How does a binder grip a surface crowded with long, flexible lysine and arginine side chains that are already comfortable in water? This site on endonuclease III from TACK group archaea poses that problem, with acidic residues and small hydrophobic patches scattered among the positive charges. The binder is a nanobody, and each variant is built on the best design so far, the current lead. All structures and binding outcomes here are computed predictions, and none has been measured.

Target sequence: MSLPGIGPKTADILLLFCAGKPVLPVDTHVNRVSKRLGLVSLDDKDYDSIRMKLEGLYAPEDYFAVHMLFIALGRKYCKALKPLCNLCPLNGLCPSAKF

Starting nanobody: EVKLVESGGGLVQPGGSLRLSCAASGSSLPIDLMGWYRQTPGKQRDLVADIDIYGFTDYGDSVKGRFTISRDNTKNTVYLQMNSLKPEDTAVYYCYGENSIGNHYWGQGTQVTVSS

A model of the two together, with the target as the first chain:
């Protein structure tokens, strides 16, 4: 595996998936979904700030599941363009839901 | 400064194939989601296909089974193999990228024309 382009998100993915370390990596789906759900400020543009905020909301043993569930939600329903809020299982709780 | 550069568009007859490429450069953060949207005049851009860094894909309904998206993370490049092309596939195809903190990037677009 090449090392060029290794940044803090890539390091966090390696720590979580390979080393079992208690981190909650932020990818595009995690960022978008957590902001739309009101868990992180929409104007936060700092990767480490977003990650630490989310880590503060969940127990470390849940980080992997939360990460994967945000990704699944973002891929299937909470899309960047034309979100499918009418089909989203969290639409009753989401402050950003649009029908 | 992030730059998305498309290539591979052109004119093809119905039933033919094309392969689009999109290379990304200039990002200090990984571009987690890459893919293509397409646009015909007077309409909004519609999803064609996307792929994330885990290899998960999504396709627009009209292209499922005919188009295949793939990704080479070592080259920061995404590919769209377009088979069994139809006149309805004629559009400008835009490369799209989204990084881990929500920045969105678009290429300049490449024309695909399916006509006899």
């Amino acid at each position: 595996m090449s090392l060029p382009g290794i940044g803090p998100k890539t390091a966090d993915i390696l720590l979580l998936f390979c080393a079992g370390k208690p981190v909650l990596p932020v990818d595009t789906h995690v960022n978008r979904v957590s902001k739309r759900l009101g868990l992180v400020s929409l104007d936060d543009k700092d990767y480490d700030s977003i990650r630490m905020k989310l880590e503060g909301l969940y127990a470390p043993e849940d980080y992997f599941a939360v990460h994967m569930l945000f990704i699944a939600l973002g891929r299937k329903y909470c899309k960047a363009l034309k979100p499918l809020c009418n089909l989203c299982p969290l639409n009753g709780l989401c402050p950003s839901a649009k029908f | 400064e992030v730059k998305l550069v498309e290539s591979g568009g052109g004119l093809v007859q119905p039933g033919g194939s094309l392969r689009l490429s999109c290379a990304a450069s200039g990002s200090s953060l990984p571009i987690d989601l890459m893919g293509w949207y397409r646009q015909t005049p007077g309409k909004q851009r519609d999803l064609v296909a996307d792929i994330d860094i885990y290899g998960f894909t999504d396709y627009g309904d009209s292209v499922k089974g005919r188009f295949t998206i793939s990704r080479d993370n070592t080259k920061n490049t995404v590919y769209l193999q377009m088979n069994s092309l139809k006149p309805e596939d004629t559009a400008v195809y835009y490369c799209y990228g989204e990084n881990s903190i929500g920045n969105h990037y678009w290429g300049q677009g490449t024309q695909v024309t399916v006509s006899s």

Residues are numbered sequentially along each chain, not by an antibody scheme.

## Variant 1: Tyr54Val + Gly102Arg

In the starting nanobody, CDR2 Tyr54 rests against target Ile13, Phe17 and Ile71 and hydrogen-bonds to His67, while CDR3 Gly102 grazes target Asn31. The variant is predicted to bind more weakly, so the start remains the current lead. No reliable pose emerges. Losing the ring or adding positive charge near a basic surface could each be responsible.

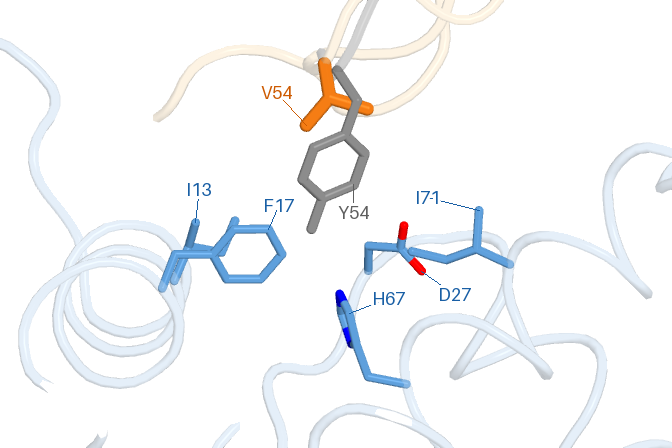
Tyr54Val laid onto the earlier pose, with the old side chain gray, the new one orange, and target Ile13, Phe17, His67 and Ile71 blue. The close-ups each come from a single predicted structure, whose polar contacts are dashed; the discussion ignores those that don't recur across predictions.

## Variant 2: Asn99Asp + Ile101Val

In CDR3, Asn99 makes a backbone hydrogen bond to target Thr28, and Ile101 lies against target Lys45 and Tyr47. The calculation favors the pair, which becomes the current lead.

Asp99 keeps its backbone bond. Val101 retains both neighbors and adds target Ile50 and a backbone hydrogen bond to Lys35. Elsewhere, binder Asp52 gains a hydrogen bond to target His29, and binder Tyr54 switches from target His67 to Asp27. The smaller side chain may seat the loop better, or the added charge may help; their contributions cannot be separated.

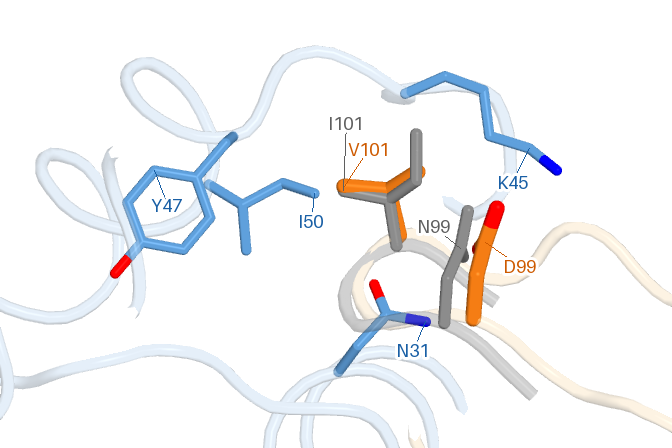
Asn99Asp + Ile101Val, with target Asn31, Lys45, Tyr47 and Ile50.

## Variant 3: Asp99Leu + Val101Asp

Binder Asp99 holds target Thr28 through the backbone, and Val101 sits against target Lys45, Tyr47 and Ile50. Replacing both is predicted to be damaging. The complex is too uncertain to read, but a carboxylate plausibly suits that largely nonpolar patch poorly, and the charge at 99 is lost as well.

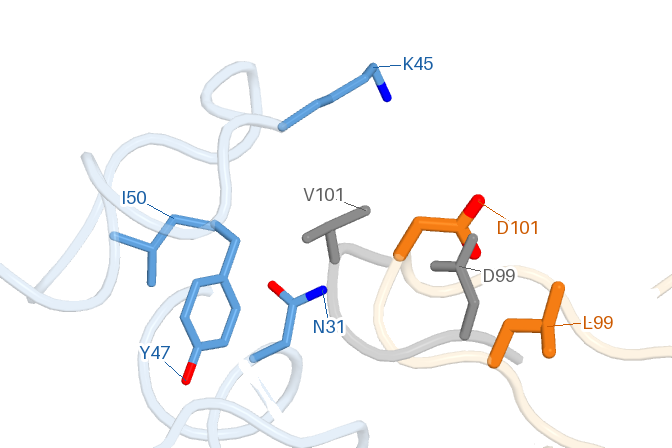
Asp99Leu + Val101Asp, with target Asn31, Lys45, Tyr47 and Ile50.

## Variant 4: Asp32Asn + Asp58Asn

CDR1 Asp32 forms a salt bridge with target Lys9 and hydrogen-bonds to the backbone of Thr28; CDR2 Asp58 pairs with target Lys79. Predicted binding is far weaker, and no dependable pose is found. Asparagine nearly preserves the shape of aspartate, which suggests that the charge matters at one or both positions.

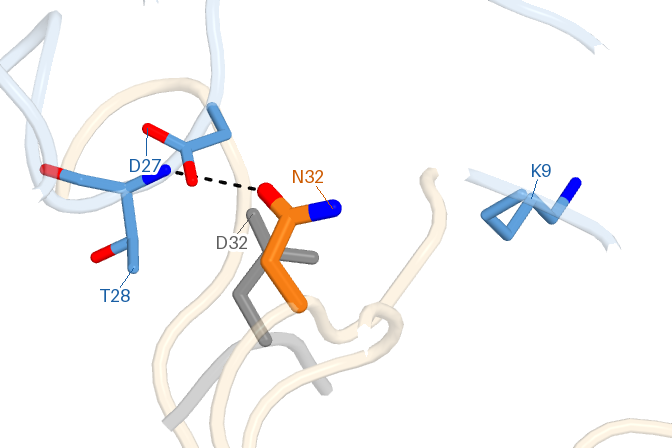
Asp32Asn, with target Lys9, Asp27 and Thr28.

## Variant 5: Val101Glu

Binder Val101, in contact with target Lys45, Tyr47 and Ile50, now changes alone. Glutamate is disfavored by the calculation, and its contacts cannot be assigned. Despite the nearby lysine, this spot probably prefers compact hydrocarbon to a charged group that must shed water.

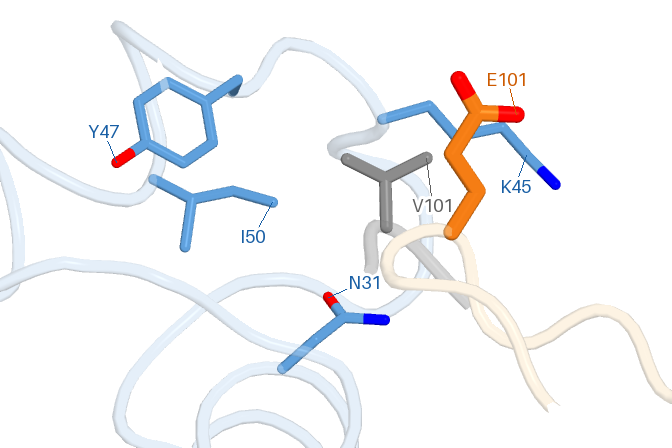
Val101Glu, with target Asn31, Lys45, Tyr47 and Ile50.

## Variant 6: Leu29Asn

CDR1 Leu29 only brushes target Gly7. The change is predicted to be tolerated, but brings no clear gain and is not kept. Asn29 finds no lasting partner, as might be expected at the rim of an interface.

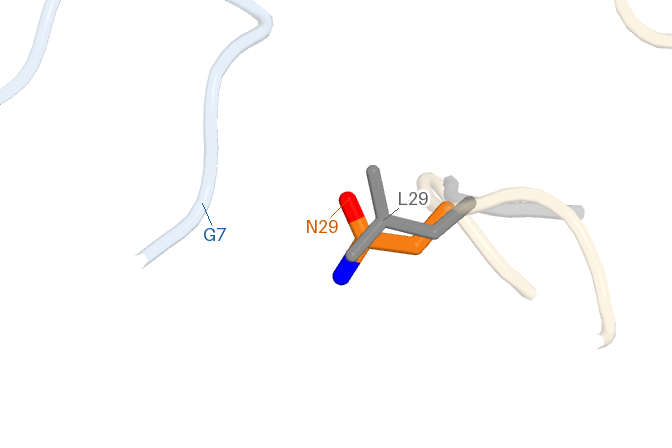
Leu29Asn, with target Gly7.

## Variant 7: Phe56Arg + Val101Ile

CDR2 Phe56 leans on target Arg75, and Val101 occupies the patch around target Tyr47. This variant is predicted to bind more weakly. Its placement is unresolved, but arginine at 56 would set like charges side by side, and restoring isoleucine may undo part of the earlier gain.

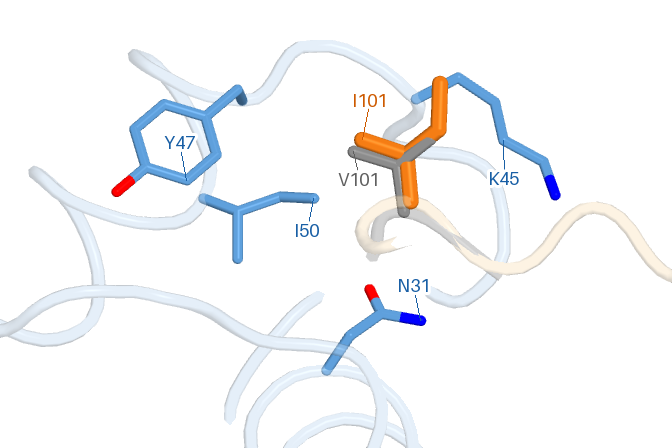
Val101Ile, with target Asn31, Lys45, Tyr47 and Ile50.

## Variant 8: Asp52Phe

CDR2 Asp52 hydrogen-bonds to target His29 and forms a salt bridge with Arg75. Predicted binding is essentially unchanged, and the current lead stands. The new ring lies against target Asp27, Thr28, His29 and Ile71, while binder Asp58 loses its bridge to target Lys79. Broader packing apparently makes up for the lost polar interactions.

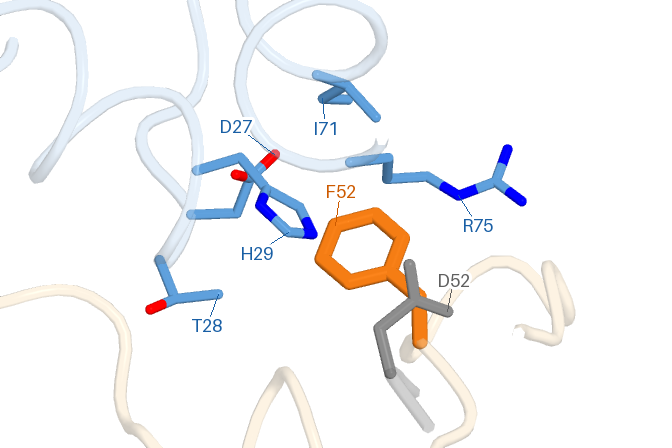
Asp52Phe, with target Asp27, Thr28, His29, Ile71 and Arg75.

## Variant 9: Asp52Gln

The same aspartate, partner of target His29 and Arg75, becomes a neutral amide. The calculation disfavors it and yields no trustworthy pose. Glutamine presumably gives up the salt bridge without supplying the compensating surface of a phenyl ring.

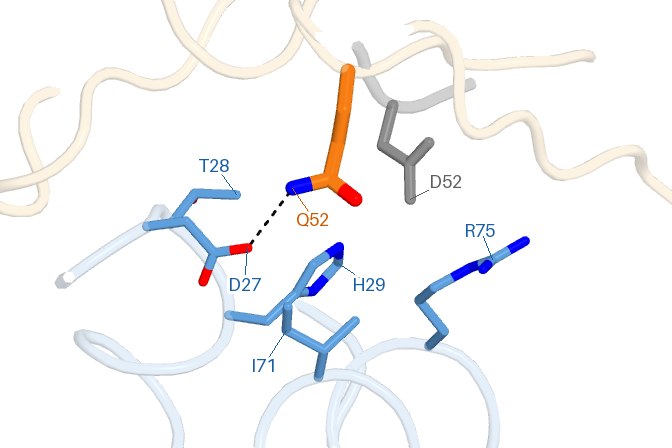
Asp52Gln, with target Asp27, Thr28, His29, Ile71 and Arg75.

## Variant 10: Asp58Ala + Val101Met

Binder Asp58 pairs with target Lys79, while Val101 combines its packing with a backbone bond to target Lys35. Together the changes are predicted to be damaging. Ala58 loses the bridge and merely skims target Arg75. Met101 still meets target Lys45, Tyr47 and Ile50 but lacks the backbone bond, and framework Asp46 parts from target Lys82. These polar losses probably outweigh the new packing in CDR1.

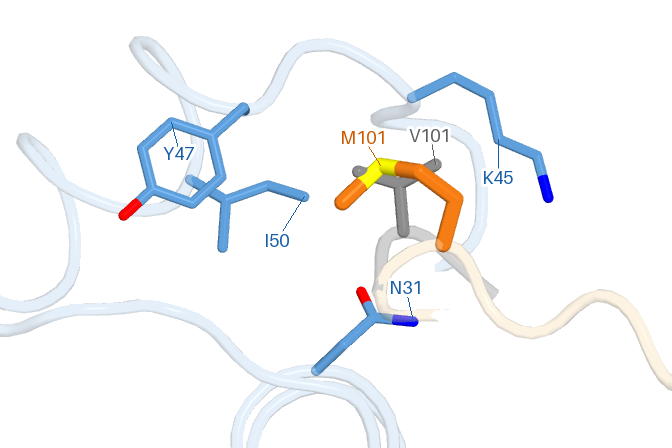
Val101Met, with target Asn31, Lys45, Tyr47 and Ile50.

## Variant 11: Asp32Glu + Asp58Gly

Binder Asp32 engages target Lys9 and Thr28, and Asp58 engages target Lys79. The variant is strongly disfavored by the calculation, with no settled binding geometry. Keeping the charge at 32 is evidently not enough. Glutamate may be too long there, or glycine at 58 may cost a salt bridge and loosen the backbone.

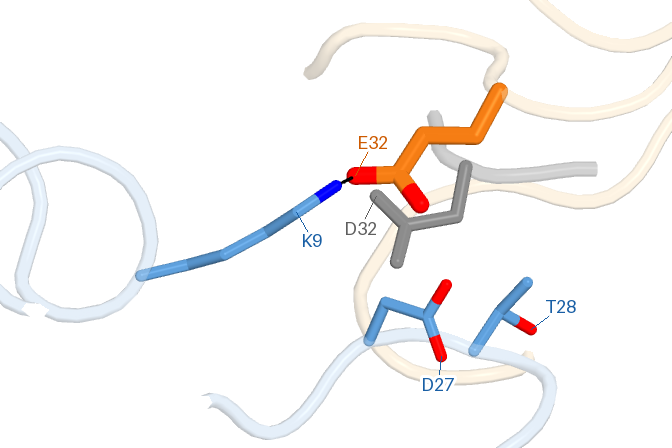
Asp32Glu, with target Lys9, Asp27 and Thr28.

## Variant 12: Tyr54Leu + Glu98Gln

Binder Tyr54 hydrogen-bonds to target Asp27; CDR3 Glu98 hydrogen-bonds to target Thr28 and forms a salt bridge with Arg32. The result is predicted to bind much more weakly. Its contacts are uncertain, but a leucine side chain cannot hydrogen-bond and glutamine cannot form an ion pair, so either loss could contribute.

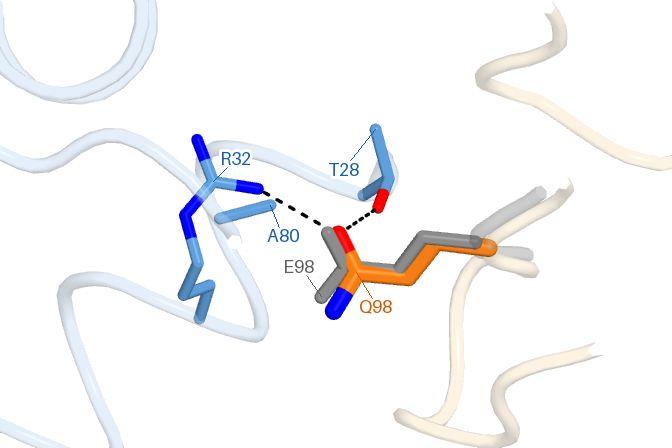
Glu98Gln, with target Thr28, Arg32 and Ala80.

## Variant 13: Tyr96Thr

Tyr96, at the base of CDR3, touches target Ala80. Threonine is predicted to be tolerated, without an advantage, so tyrosine stays. The shorter side chain makes no persistent contact, suggesting that this packing contributes little.

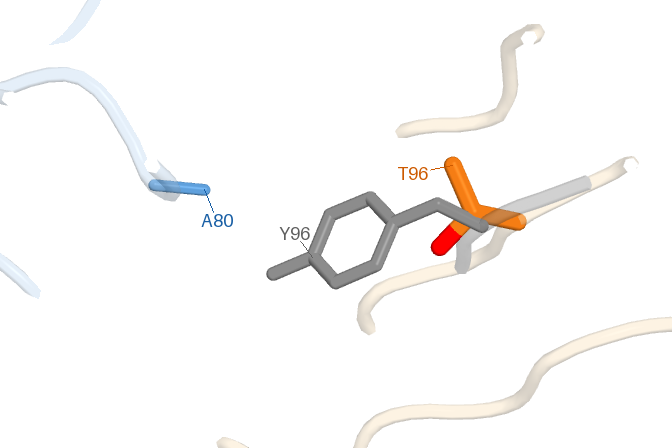
Tyr96Thr, with target Ala80.

## Variant 14: Val101Tyr

An aromatic ring replaces the binder valine beside target Lys45, Tyr47 and Ile50. Binding is predicted to weaken, and the nanobody cannot be placed with confidence. The ring may be too bulky to let the loop approach as valine does.

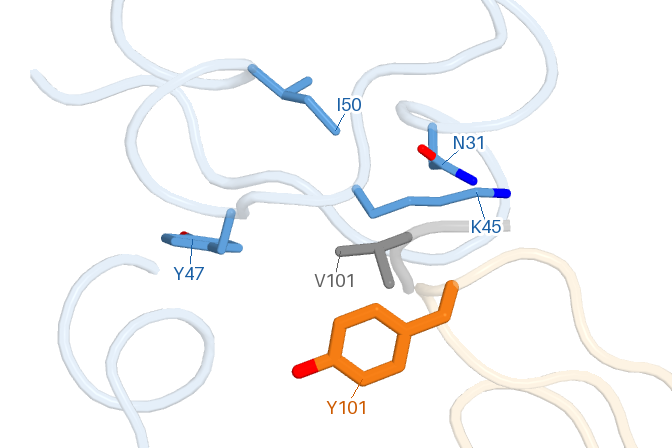
Val101Tyr, with target Asn31, Lys45, Tyr47 and Ile50.

## Variant 15: Tyr54Asp

In the current lead, binder Tyr54 hydrogen-bonds to target Asp27. With aspartate there, the nanobody is predicted to bind far more tightly, and it becomes the current lead.

Asp54 forms salt bridges with target Lys9 and Arg75, although binder Asp32 gives up its own bridge to that lysine. The new carboxylate also sits close to target Asp27. Attraction to the basic residues seems to outweigh that repulsion, a reminder to judge a position by its whole neighborhood as well as its present partner.

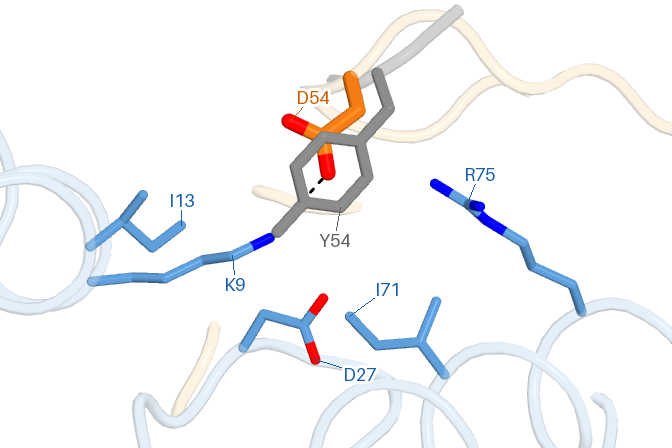
Tyr54Asp, with target Lys9, Ile13, Asp27, Ile71 and Arg75.

## Variant 16: Ser100Asp

CDR3 Ser100 rests against target Asp27. The change is predicted to be advantageous and is carried forward. Asp100 touches the same residue and gains no salt bridge, while binder Asp54 loses its bridge to target Lys9 and binder Glu98 its hydrogen bond to target Thr28. The contacts do not explain the gain; longer-range attraction to the basic surface is one possibility.

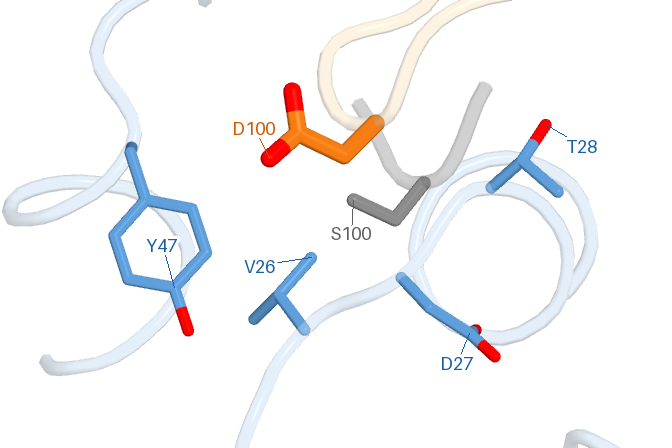
Ser100Asp, with target Val26, Asp27, Thr28 and Tyr47.

## Variant 17: Gly102Asp

Binder Gly102 makes only glancing contact with target Asn31 and Lys45. The calculation strongly disfavors aspartate here, and glycine is retained. Asp102 gains a backbone hydrogen bond to target Lys45, and binder Glu98 recovers its bond to target Thr28, so the contacts offer no reason for the drop. Perhaps the loop needs the small size or backbone freedom of glycine.

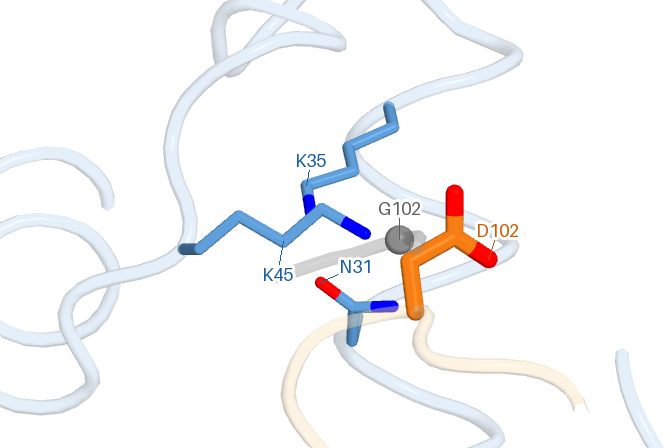
Gly102Asp, with target Asn31, Lys35 and Lys45.

## What this target wants

The best design is variant 16, carrying Tyr54Asp + Asn99Asp + Ser100Asp + Ile101Val. It is predicted to bind far more tightly than the start, with moderate confidence in the modelled interface.

Final nanobody: EVKLVESGGGLVQPGGSLRLSCAASGSSLPIDLMGWYRQTPGKQRDLVADIDIDGFTDYGDSVKGRFTISRDNTKNTVYLQMNSLKPEDTAVYYCYGEDDVGNHYWGQGTQVTVSS

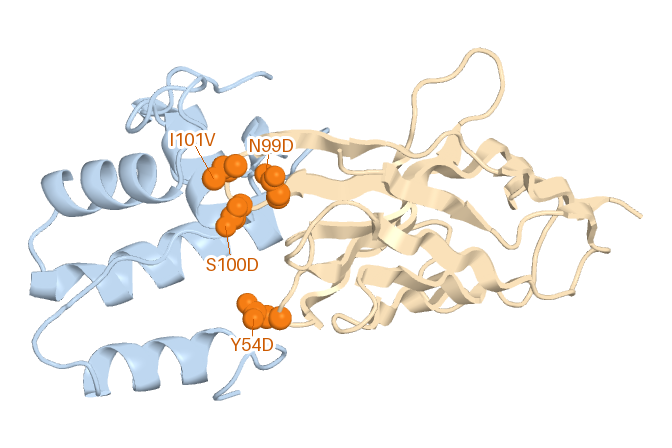
The final complex, with the target pale blue, the binder pale orange and the side chains that differ from the start as orange spheres.

The predictions favor an acidic binder face matched to the target's basic residues. Binder Asp52 and Asp54 converge on target Arg75, with Phe56 lying against it, and Asp54 is the most strongly favored single change. Binder Asp58, Glu98 and Asp46 pair with target Lys79, Arg32 and Lys82 respectively, while binder Asp32 and Asp99 hold target Thr28. Aspartate is also favored at 100, for less obvious reasons.

Nonpolar contacts complete the interface. Compact valine is the preferred residue among those tried at 101, facing target Tyr47 and Ile50, and framework Tyr37 and Trp106 cover target Leu81. Binder positions 29 and 96 appear permissive, and 52 accepts phenylalanine but not glutamine.

The calculations argue against removing paired acids without compensation and against introducing arginine, though most of that evidence comes from combined changes. They do not reward negative charge everywhere: position 101 is best kept small and nonpolar, and 102 left as glycine.